# Designing a nanobody against a Paenibacillus AIG2-like protein

The target is a gamma-glutamylcyclotransferase AIG2-like domain-containing protein from Paenibacillus.

Target sequence: MNVFVYGVVSLNHQDNPFISRHSQLLSDEAWVRGVLYDTGLGFPALTSGEDKVSGKLLAMGDVAFETVSELASNFNRMNPPYRFELKSVQVFVGAVTYEAFAYMYSSGHGLLRIESGIWL

Starting nanobody: QVQLVESGGGLVQAGGSLRLSCAASGFSVSNAYMHWYRQAPGKEREWVAAIALLSGKTHYADSVKGRFTISRDNAKNTVYLQMNSLKPEDTAVYYCNVELYKGPFYSDEYWGQGTQVTVSA

This is the structural model for those sequences.
Amino acid sequence: MNVFVYGVVSLNHQDNPFISRHSQLLSDEAWVRGVLYDTGLGFPALTSGEDKVSGKLLAMGDVAFETVSELASNFNRMNPPYRFELKSVQVFVGAVTYEAFAYMYSSGHGLLRIESGIWL
Amino acid sequence: QVQLVESGGGLVQAGGSLRLSCAASGFSVSNAYMHWYRQAPGKEREWVAAIALLSGKTHYADSVKGRFTISRDNAKNTVYLQMNSLKPEDTAVYYCNVELYKGPFYSDEYWGQGTQVTVSA
Repeated sequence: MNVFVYGVVSLNHQDNPFISRHSQLLSDEAWVRGVLYDTGLGFPALTSGEDKVSGKLLAMGDVAFETVSELASNFNRMNPPYRFELKSVQVFVGAVTYEAFAYMYSSGHGLLRIESGIWL
Repeated sequence: QVQLVESGGGLVQAGGSLRLSCAASGFSVSNAYMHWYRQAPGKEREWVAAIALLSGKTHYADSVKGRFTISRDNAKNTVYLQMNSLKPEDTAVYYCNVELYKGPFYSDEYWGQGTQVTVSA
């Protein structure tokens, strides 16, 4: 499954080594249209919108995808009203576009917008 | 403070069994994934098994499927690796590791000091 990742994609795999070890990196210079927010919880959230949000494109193996799905479910249960939902996105890699998925918030209400579109 | 202490390593003959333990403290189980890794001399550290502490869901490297079982006892804050049908190629230092997830993709990672497992022919 192709997944766009934006919160764990510093330039190295140290921020989430297990998921990275069970995925194939398709591009480390990918982007989507959306808006990036700081959740204030130590990680970002992506919403729909027109900014350029930078990240990576992964081909997630079954182990990685199951792990991410469980983590998203646990997070959503513990942190209403904000919910990560898996949504189809168009991902840009140079002049090429890919159909993929991303975990996104429904709204950035009350959160700080990251205008650069880059989570450091 | 997160603390991980491995035990149960030792010398065993091929075909034998060992049970490793990792005593863990200083974190919530809600978003904790615990792992066993191993490193043989002159080789890179390799992932062996994983368990989600909350759900008990498990994953295994292909090289150990059917021989190794990861389990947890949340009441004792301990994770186990039951190793059966051991082979000389299983000889390594075994490390306990925890990832504490803050969201679906972001974690802090902590390591134990390791325990030696030696499998003689």

The site includes the target's helical residues around Phe18 and from Val63 to Met78, strand residues such as Val5 and Tyr103, and loop residues such as Phe43. Numbering is sequential along each chain, not by an antibody scheme. Every structure and binding effect here is a computed prediction, not a measurement.

## CDR3 and the target's strands and loops

Q: Is it correct that the S30K, G103Y variant is predicted to outperform the starting design?

A: No, it falls far short. Binder Ser30 originally grazes target Asn74, and binder Gly103 grazes target Phe43 and Phe75. The variant cannot be placed reliably. Both replacements add bulk, so crowding is possible.

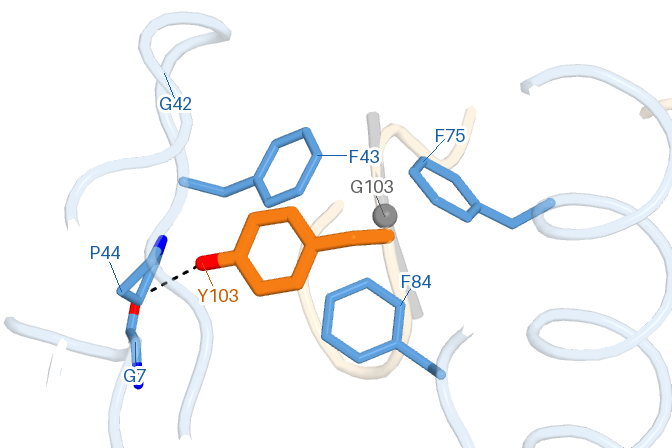
G103Y near target Phe43 and Phe75, with the old side chain gray, the new one orange and target residues blue. Throughout, dashed lines are the polar contacts of just the one model drawn; the text follows the consensus of the predictions, so the two can differ.

Q: Could you say whether F105R with S107T is predicted to favor binding?

A: No, it is very unfavorable, and no dependable pose emerges. Binder Phe105 normally nestles among target Val5, Met60, Val68 and Tyr103, while binder Ser107 skims target Asn16 and its neighbors. Burying arginine's charge in that hydrophobic pocket is the likelier problem.

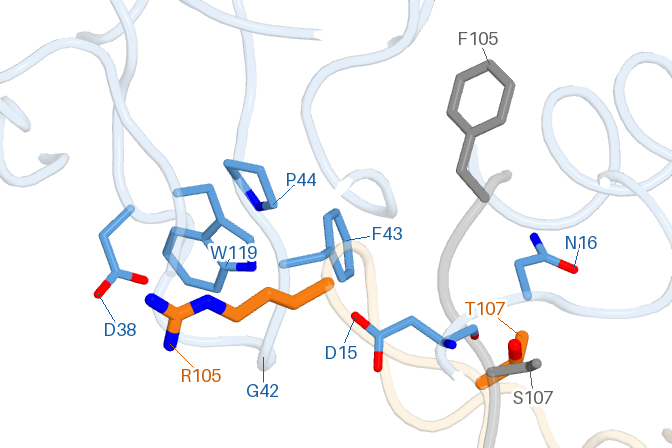
F105R and S107T, laid onto the earlier design's pose, with target Asp15, Asn16 and Phe43.

Q: How does predicted affinity change with G103S, Y106F and E109Q?

A: It rises, making this the best design so far. Binder Ser103 rests against target Phe43, and binder Gln109 against target Pro17, firming up marginal contacts. Binder Phe106 gives up the tyrosine's packing with target Val8 and Phe43. Elsewhere, binder Asn31, Trp47 and His59 gain contacts, so the benefit may be distributed.

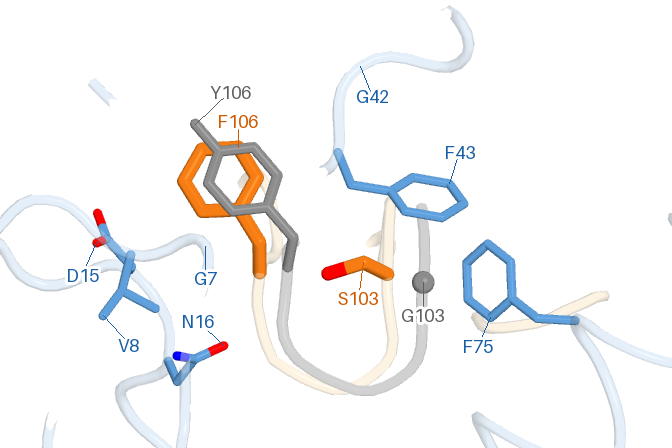
Y106F and G103S with target Val8, Asn16 and Phe43.

Q: Is the Y101V, S103D, F105L variant a stronger predicted binder than the best design so far?

A: No, it is far weaker, with no trustworthy pose. Binder Tyr101 previously lies against target Ile19 and Leu71, Ser103 against target Phe43, and Phe105 in the pocket. Shrinking both aromatics while adding charge beside a phenylalanine may cost too much hydrophobic contact.

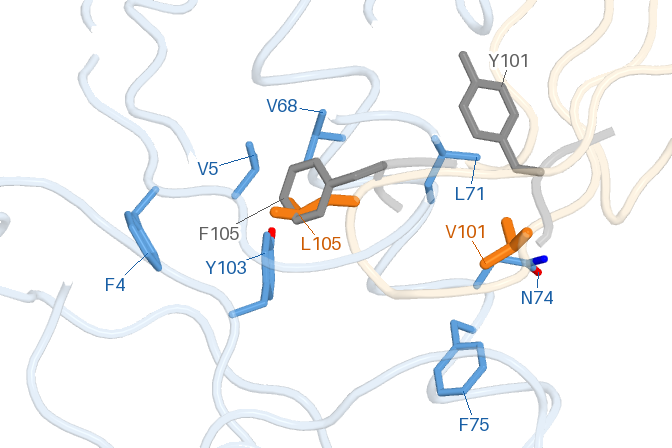
F105L and Y101V with target Val5, Val68, Leu71 and Tyr103.

Q: What consequence do L54F, K102R and F105K have for predicted binding?

A: It becomes much weaker, and the pose is uncertain. Binder Leu54 and Lys102 have only glancing contacts to lose, whereas Phe105 fills the target's pocket. A charge there is again the main suspect.

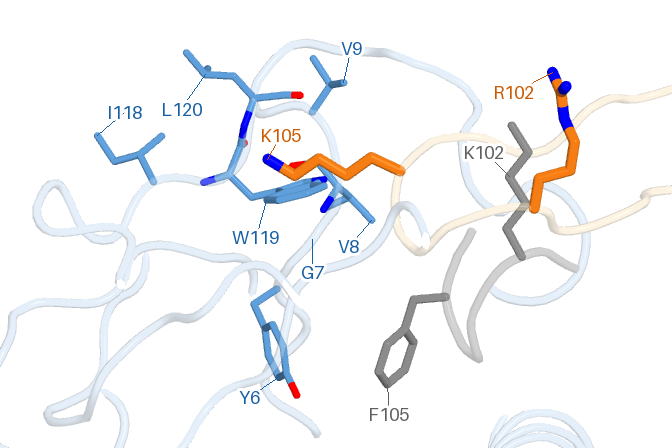
F105K and K102R, laid onto the earlier design's pose, with target Tyr6, Val8 and Trp119.

## The binder's loops and the target's helices

Q: Is it correct that S55V, Y101M and P104R improve predicted binding?

A: No, the variant does far worse and has no settled pose. Valine cannot reproduce binder Ser55's side-chain hydrogen bond to target Glu70. Binder Tyr101 loses its ring, and Pro104, which sits against target Ala72 and Phe84, becomes long and charged. Any of these could be responsible.

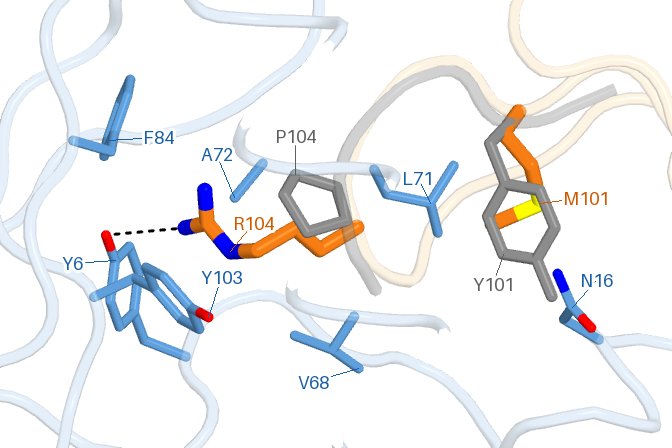
P104R and Y101M with target Leu71, Ala72 and Phe84.

Q: Are S30L, L54Y and Y101V predicted to be favorable together?

A: No, they are strongly unfavorable, leaving no credible pose. Binder Ser30 and Leu54 only brush target Met78 and Asn74, respectively. The clearest loss is probably binder Tyr101, since valine offers much less reach toward target Ile19 and Leu71.

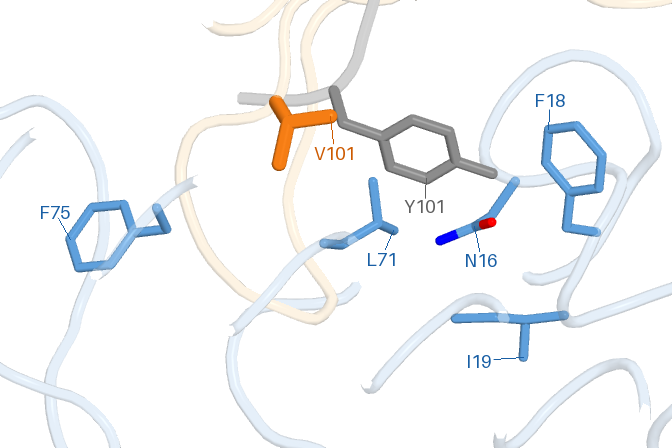
Y101V with target Ile19 and Leu71.

Q: What happens to predicted affinity with N31L, Y33I and L54S?

A: It rises, and all three edits are kept. Binder Leu31 lies along target Asn74, Phe75 and Met78, a largely nonpolar surface that plausibly suits it better than asparagine. Binder Ser54 gains a hydrogen bond to target Asn74. Binder Ile33 meets target Phe18, giving up the tyrosine's packing with Thr67 and Leu71 and its hydrogen bond to Glu70. The trade pays overall, though no edit can be credited alone.

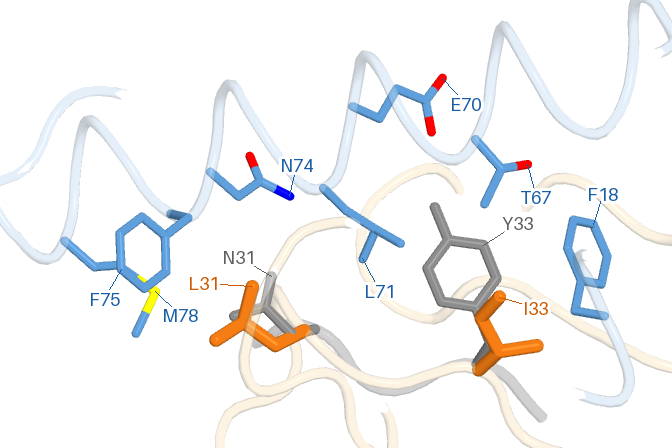
N31L and Y33I with target Phe18, Glu70, Phe75 and Met78.

## The pocket and the CDR1 edge

Q: Is the F105L, F106Y, D108N variant predicted to bind more strongly than the best design so far?

A: No, it is about equivalent and is not kept. Binder Leu105 retains target Val5, Val68 and Tyr103 but loses Val3 and Met60, suggesting the pocket accepts a smaller hydrophobe. Either aromatic at binder position 106 meets target Val8, and position 108 makes no lasting contact.

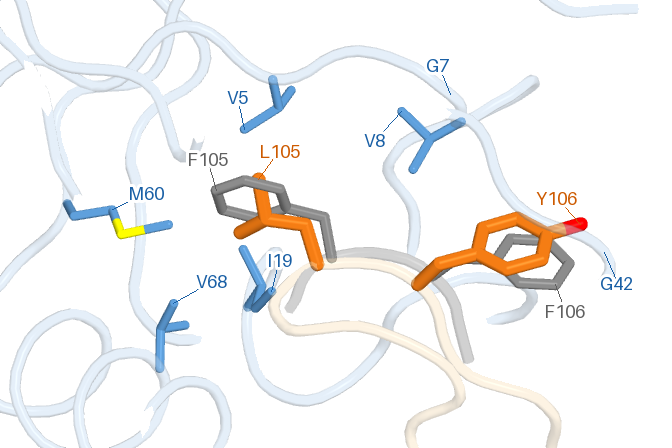
F105L and F106Y with target Val5, Val8, Met60 and Val68.

Q: What do S30I and L31W do to predicted binding?

A: It becomes weaker. Binder Ile30 keeps the backbone hydrogen bond to target Asn74 but shifts its packing to Met78. Binder Trp31 touches the same residues as leucine. The contacts do not explain the decline.

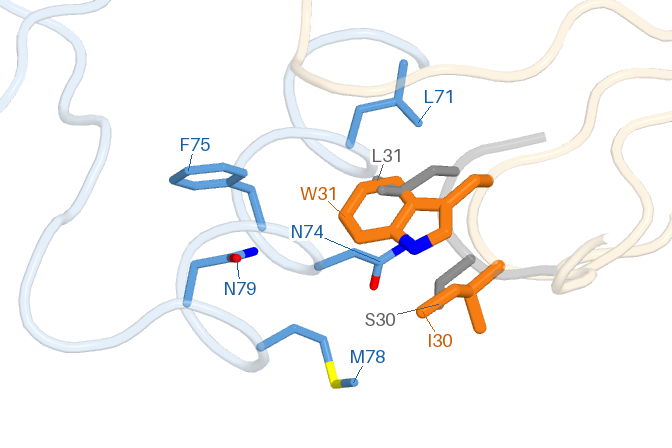
L31W and S30I with target Asn74, Phe75 and Met78.

Q: Is it correct that the Y101F, F105P, Q109K variant outperforms the best design so far in prediction?

A: No, it underperforms badly and cannot be positioned with confidence. Proline at binder position 105 may underfill the pocket and distort the loop. Binder Tyr101 also loses its hydroxyl, and Gln109's hydrogen bond to the backbone of target Gln14 is put at risk.

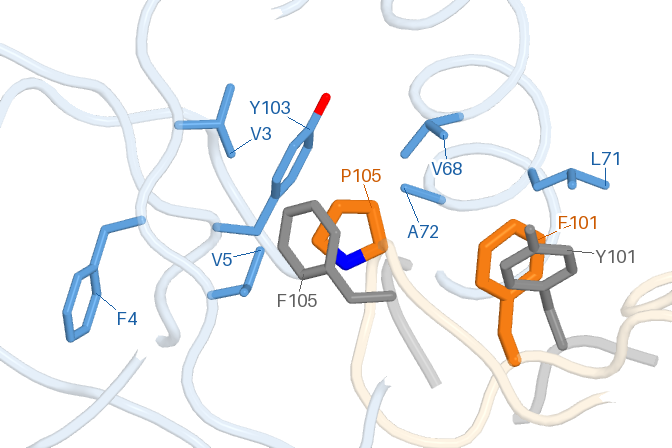
F105P and Y101F with target Val5, Val68, Leu71 and Tyr103.

## Around target Phe18 and the neighboring helix

Q: Could you say whether L31V with E99G is favorable for predicted binding?

A: No, it is highly unfavorable, without a reliable pose. Binder Glu99 normally leans on target Pro17 and hydrogen bonds to the backbone of Phe18. Glycine removes that side chain, while valine shortens binder Leu31's reach toward target Phe75 and Met78. Both losses could matter.

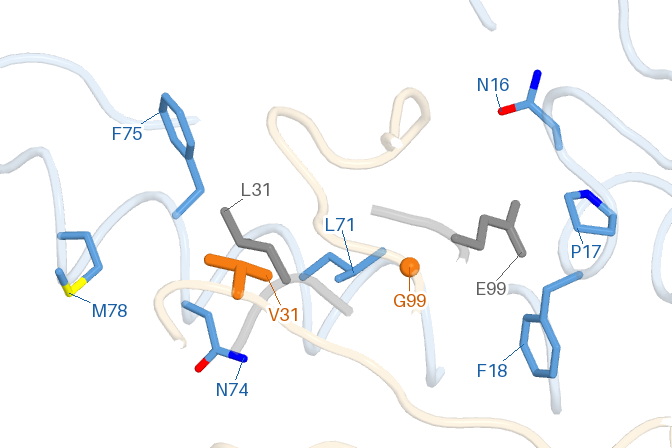
L31V and E99G with target Pro17, Phe18, Phe75 and Met78.

Q: How does predicted affinity respond to H35L, Y101M and K102I?

A: It falls steeply. Binder Leu35 still meets target Phe18, and position 102 remains peripheral. Binder Met101 keeps target Leu71 but loses Ile19, and binder Pro104 loses target Ala72. CDR3 may sit less securely, although these modest changes hardly explain so large a drop.

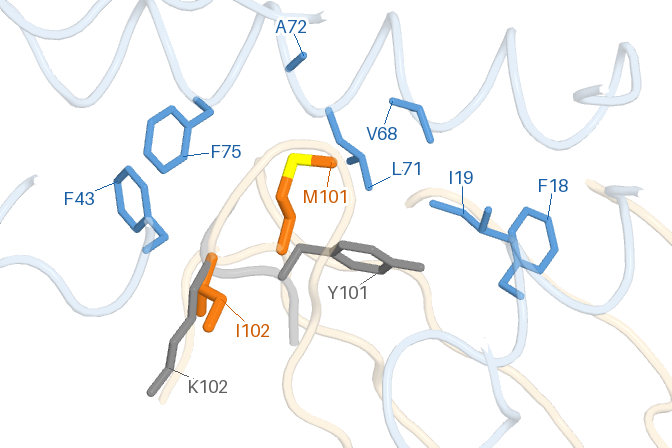
Y101M and K102I with target Ile19, Phe43 and Leu71.

Q: Is the A52V, F105L variant a stronger predicted binder than the best design so far?

A: Yes, it is stronger, and both edits are carried forward. Binder Val52 just reaches target Thr67 and Glu70, where alanine has no steady contact. Binder Leu105 again meets target Val5, Val68 and Tyr103. F105L brings no gain with its earlier partners, so Val52 may be helping, but neither edit is tested alone.

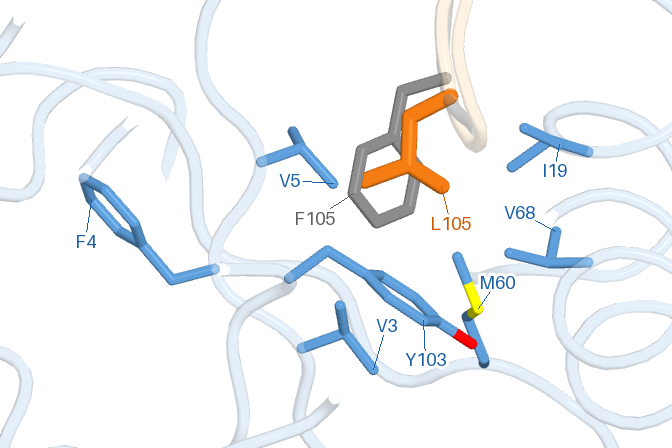
F105L with target Val5, Met60, Val68 and Tyr103.

## The rim of the interface

Q: What consequence do V29F and K102R have for predicted binding?

A: Essentially none, and they are not adopted. Binder position 29 makes no steady target contact with either side chain. Binder Arg102, like lysine, only skims target Phe43 and Phe75.

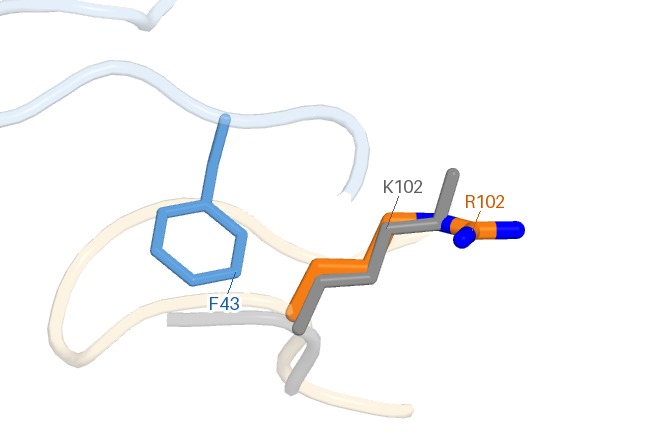
K102R with target Phe43.

Q: Is it correct that S54K, S55D and S103A improve predicted binding?

A: No, the variant does worse. Binder Ser54 hydrogen bonds to target Glu70 and Asn74, and binder Ser55 to Glu70. The replacements lose these bonds, and the aspartate may be repelled by the glutamate. That probably outweighs binder Ala103's added contact with target Phe84.

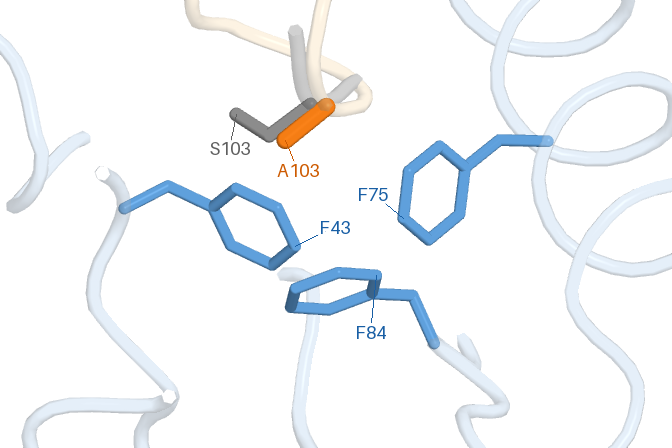
S103A with target Phe43 and Phe84.

Q: Are A32T and F106R predicted to be favorable changes?

A: They are neutral and are left out. Binder Thr32 loses alanine's faint contact with target Leu71. Binder Arg106, like phenylalanine, only brushes target Gly7, Val8 and Asn16, so little seems to be at stake.

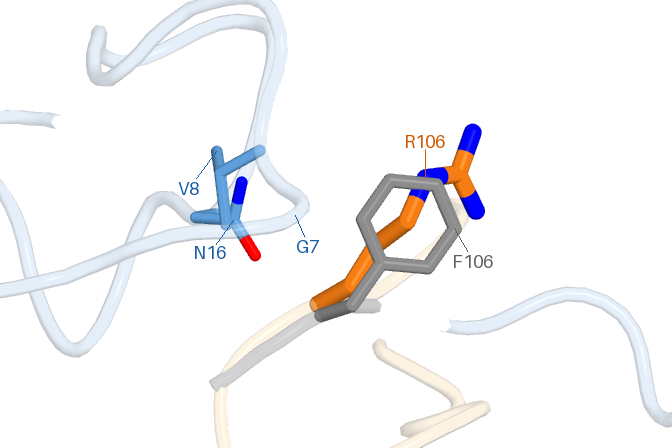
A32T's companion edit F106R with target Gly7, Val8 and Asn16.

## The interface as a whole

The best design overall carries N31L, Y33I, A52V, L54S, G103S, F105L, Y106F and E109Q. Its predicted binding is far better than the starting design's, and its interface is modelled with moderate confidence.

Final sequence: QVQLVESGGGLVQAGGSLRLSCAASGFSVSLAIMHWYRQAPGKEREWVAAIVLSSGKTHYADSVKGRFTISRDNAKNTVYLQMNSLKPEDTAVYYCNVELYKSPLFSDQYWGQGTQVTVSA

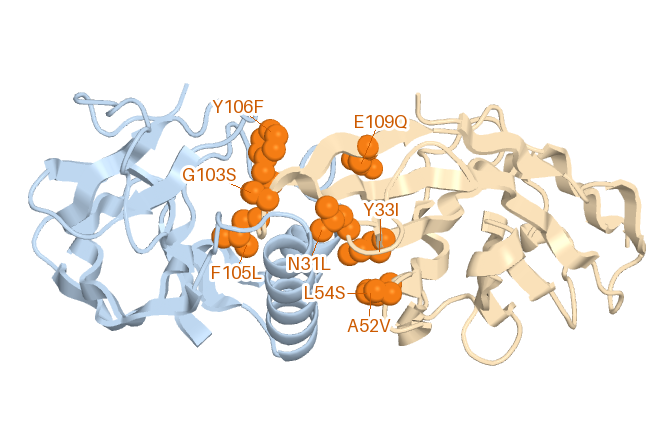
The final complex, with the target pale blue, the binder pale orange and side chains that differ from the start as orange spheres.

The predictions favor a hydrophobic center, though every inference comes from combined edits. Binder position 105 suits leucine or phenylalanine in the pocket of target Val5, Val68 and Tyr103. Beside it, binder Tyr101 covers target Ile19 and Leu71, Pro104 meets Ala72 and Phe84, and a small residue at 103 meets Phe43. Binder Leu31 suits target Phe75 and Met78, while binder Ile33, His35 and His59 surround target Phe18.

Around that center, they favor polar partners. Binder Ser54 and Ser55 hydrogen bond to target Glu70, with Ser54 also reaching Asn74, and binder Lys57 forms a salt bridge with target Glu66. Binder Glu99, Ser107 and Gln109 hydrogen bond to the target's backbone between Gln14 and Phe18.

Binder positions 29, 32, 102, 106 and 108 appear more tolerant. The predictions argue against charge or proline at 105, replacing Tyr101, stripping Glu99's side chain, charging the serines at 54 and 55, and adding bulk at 30 and 31 together.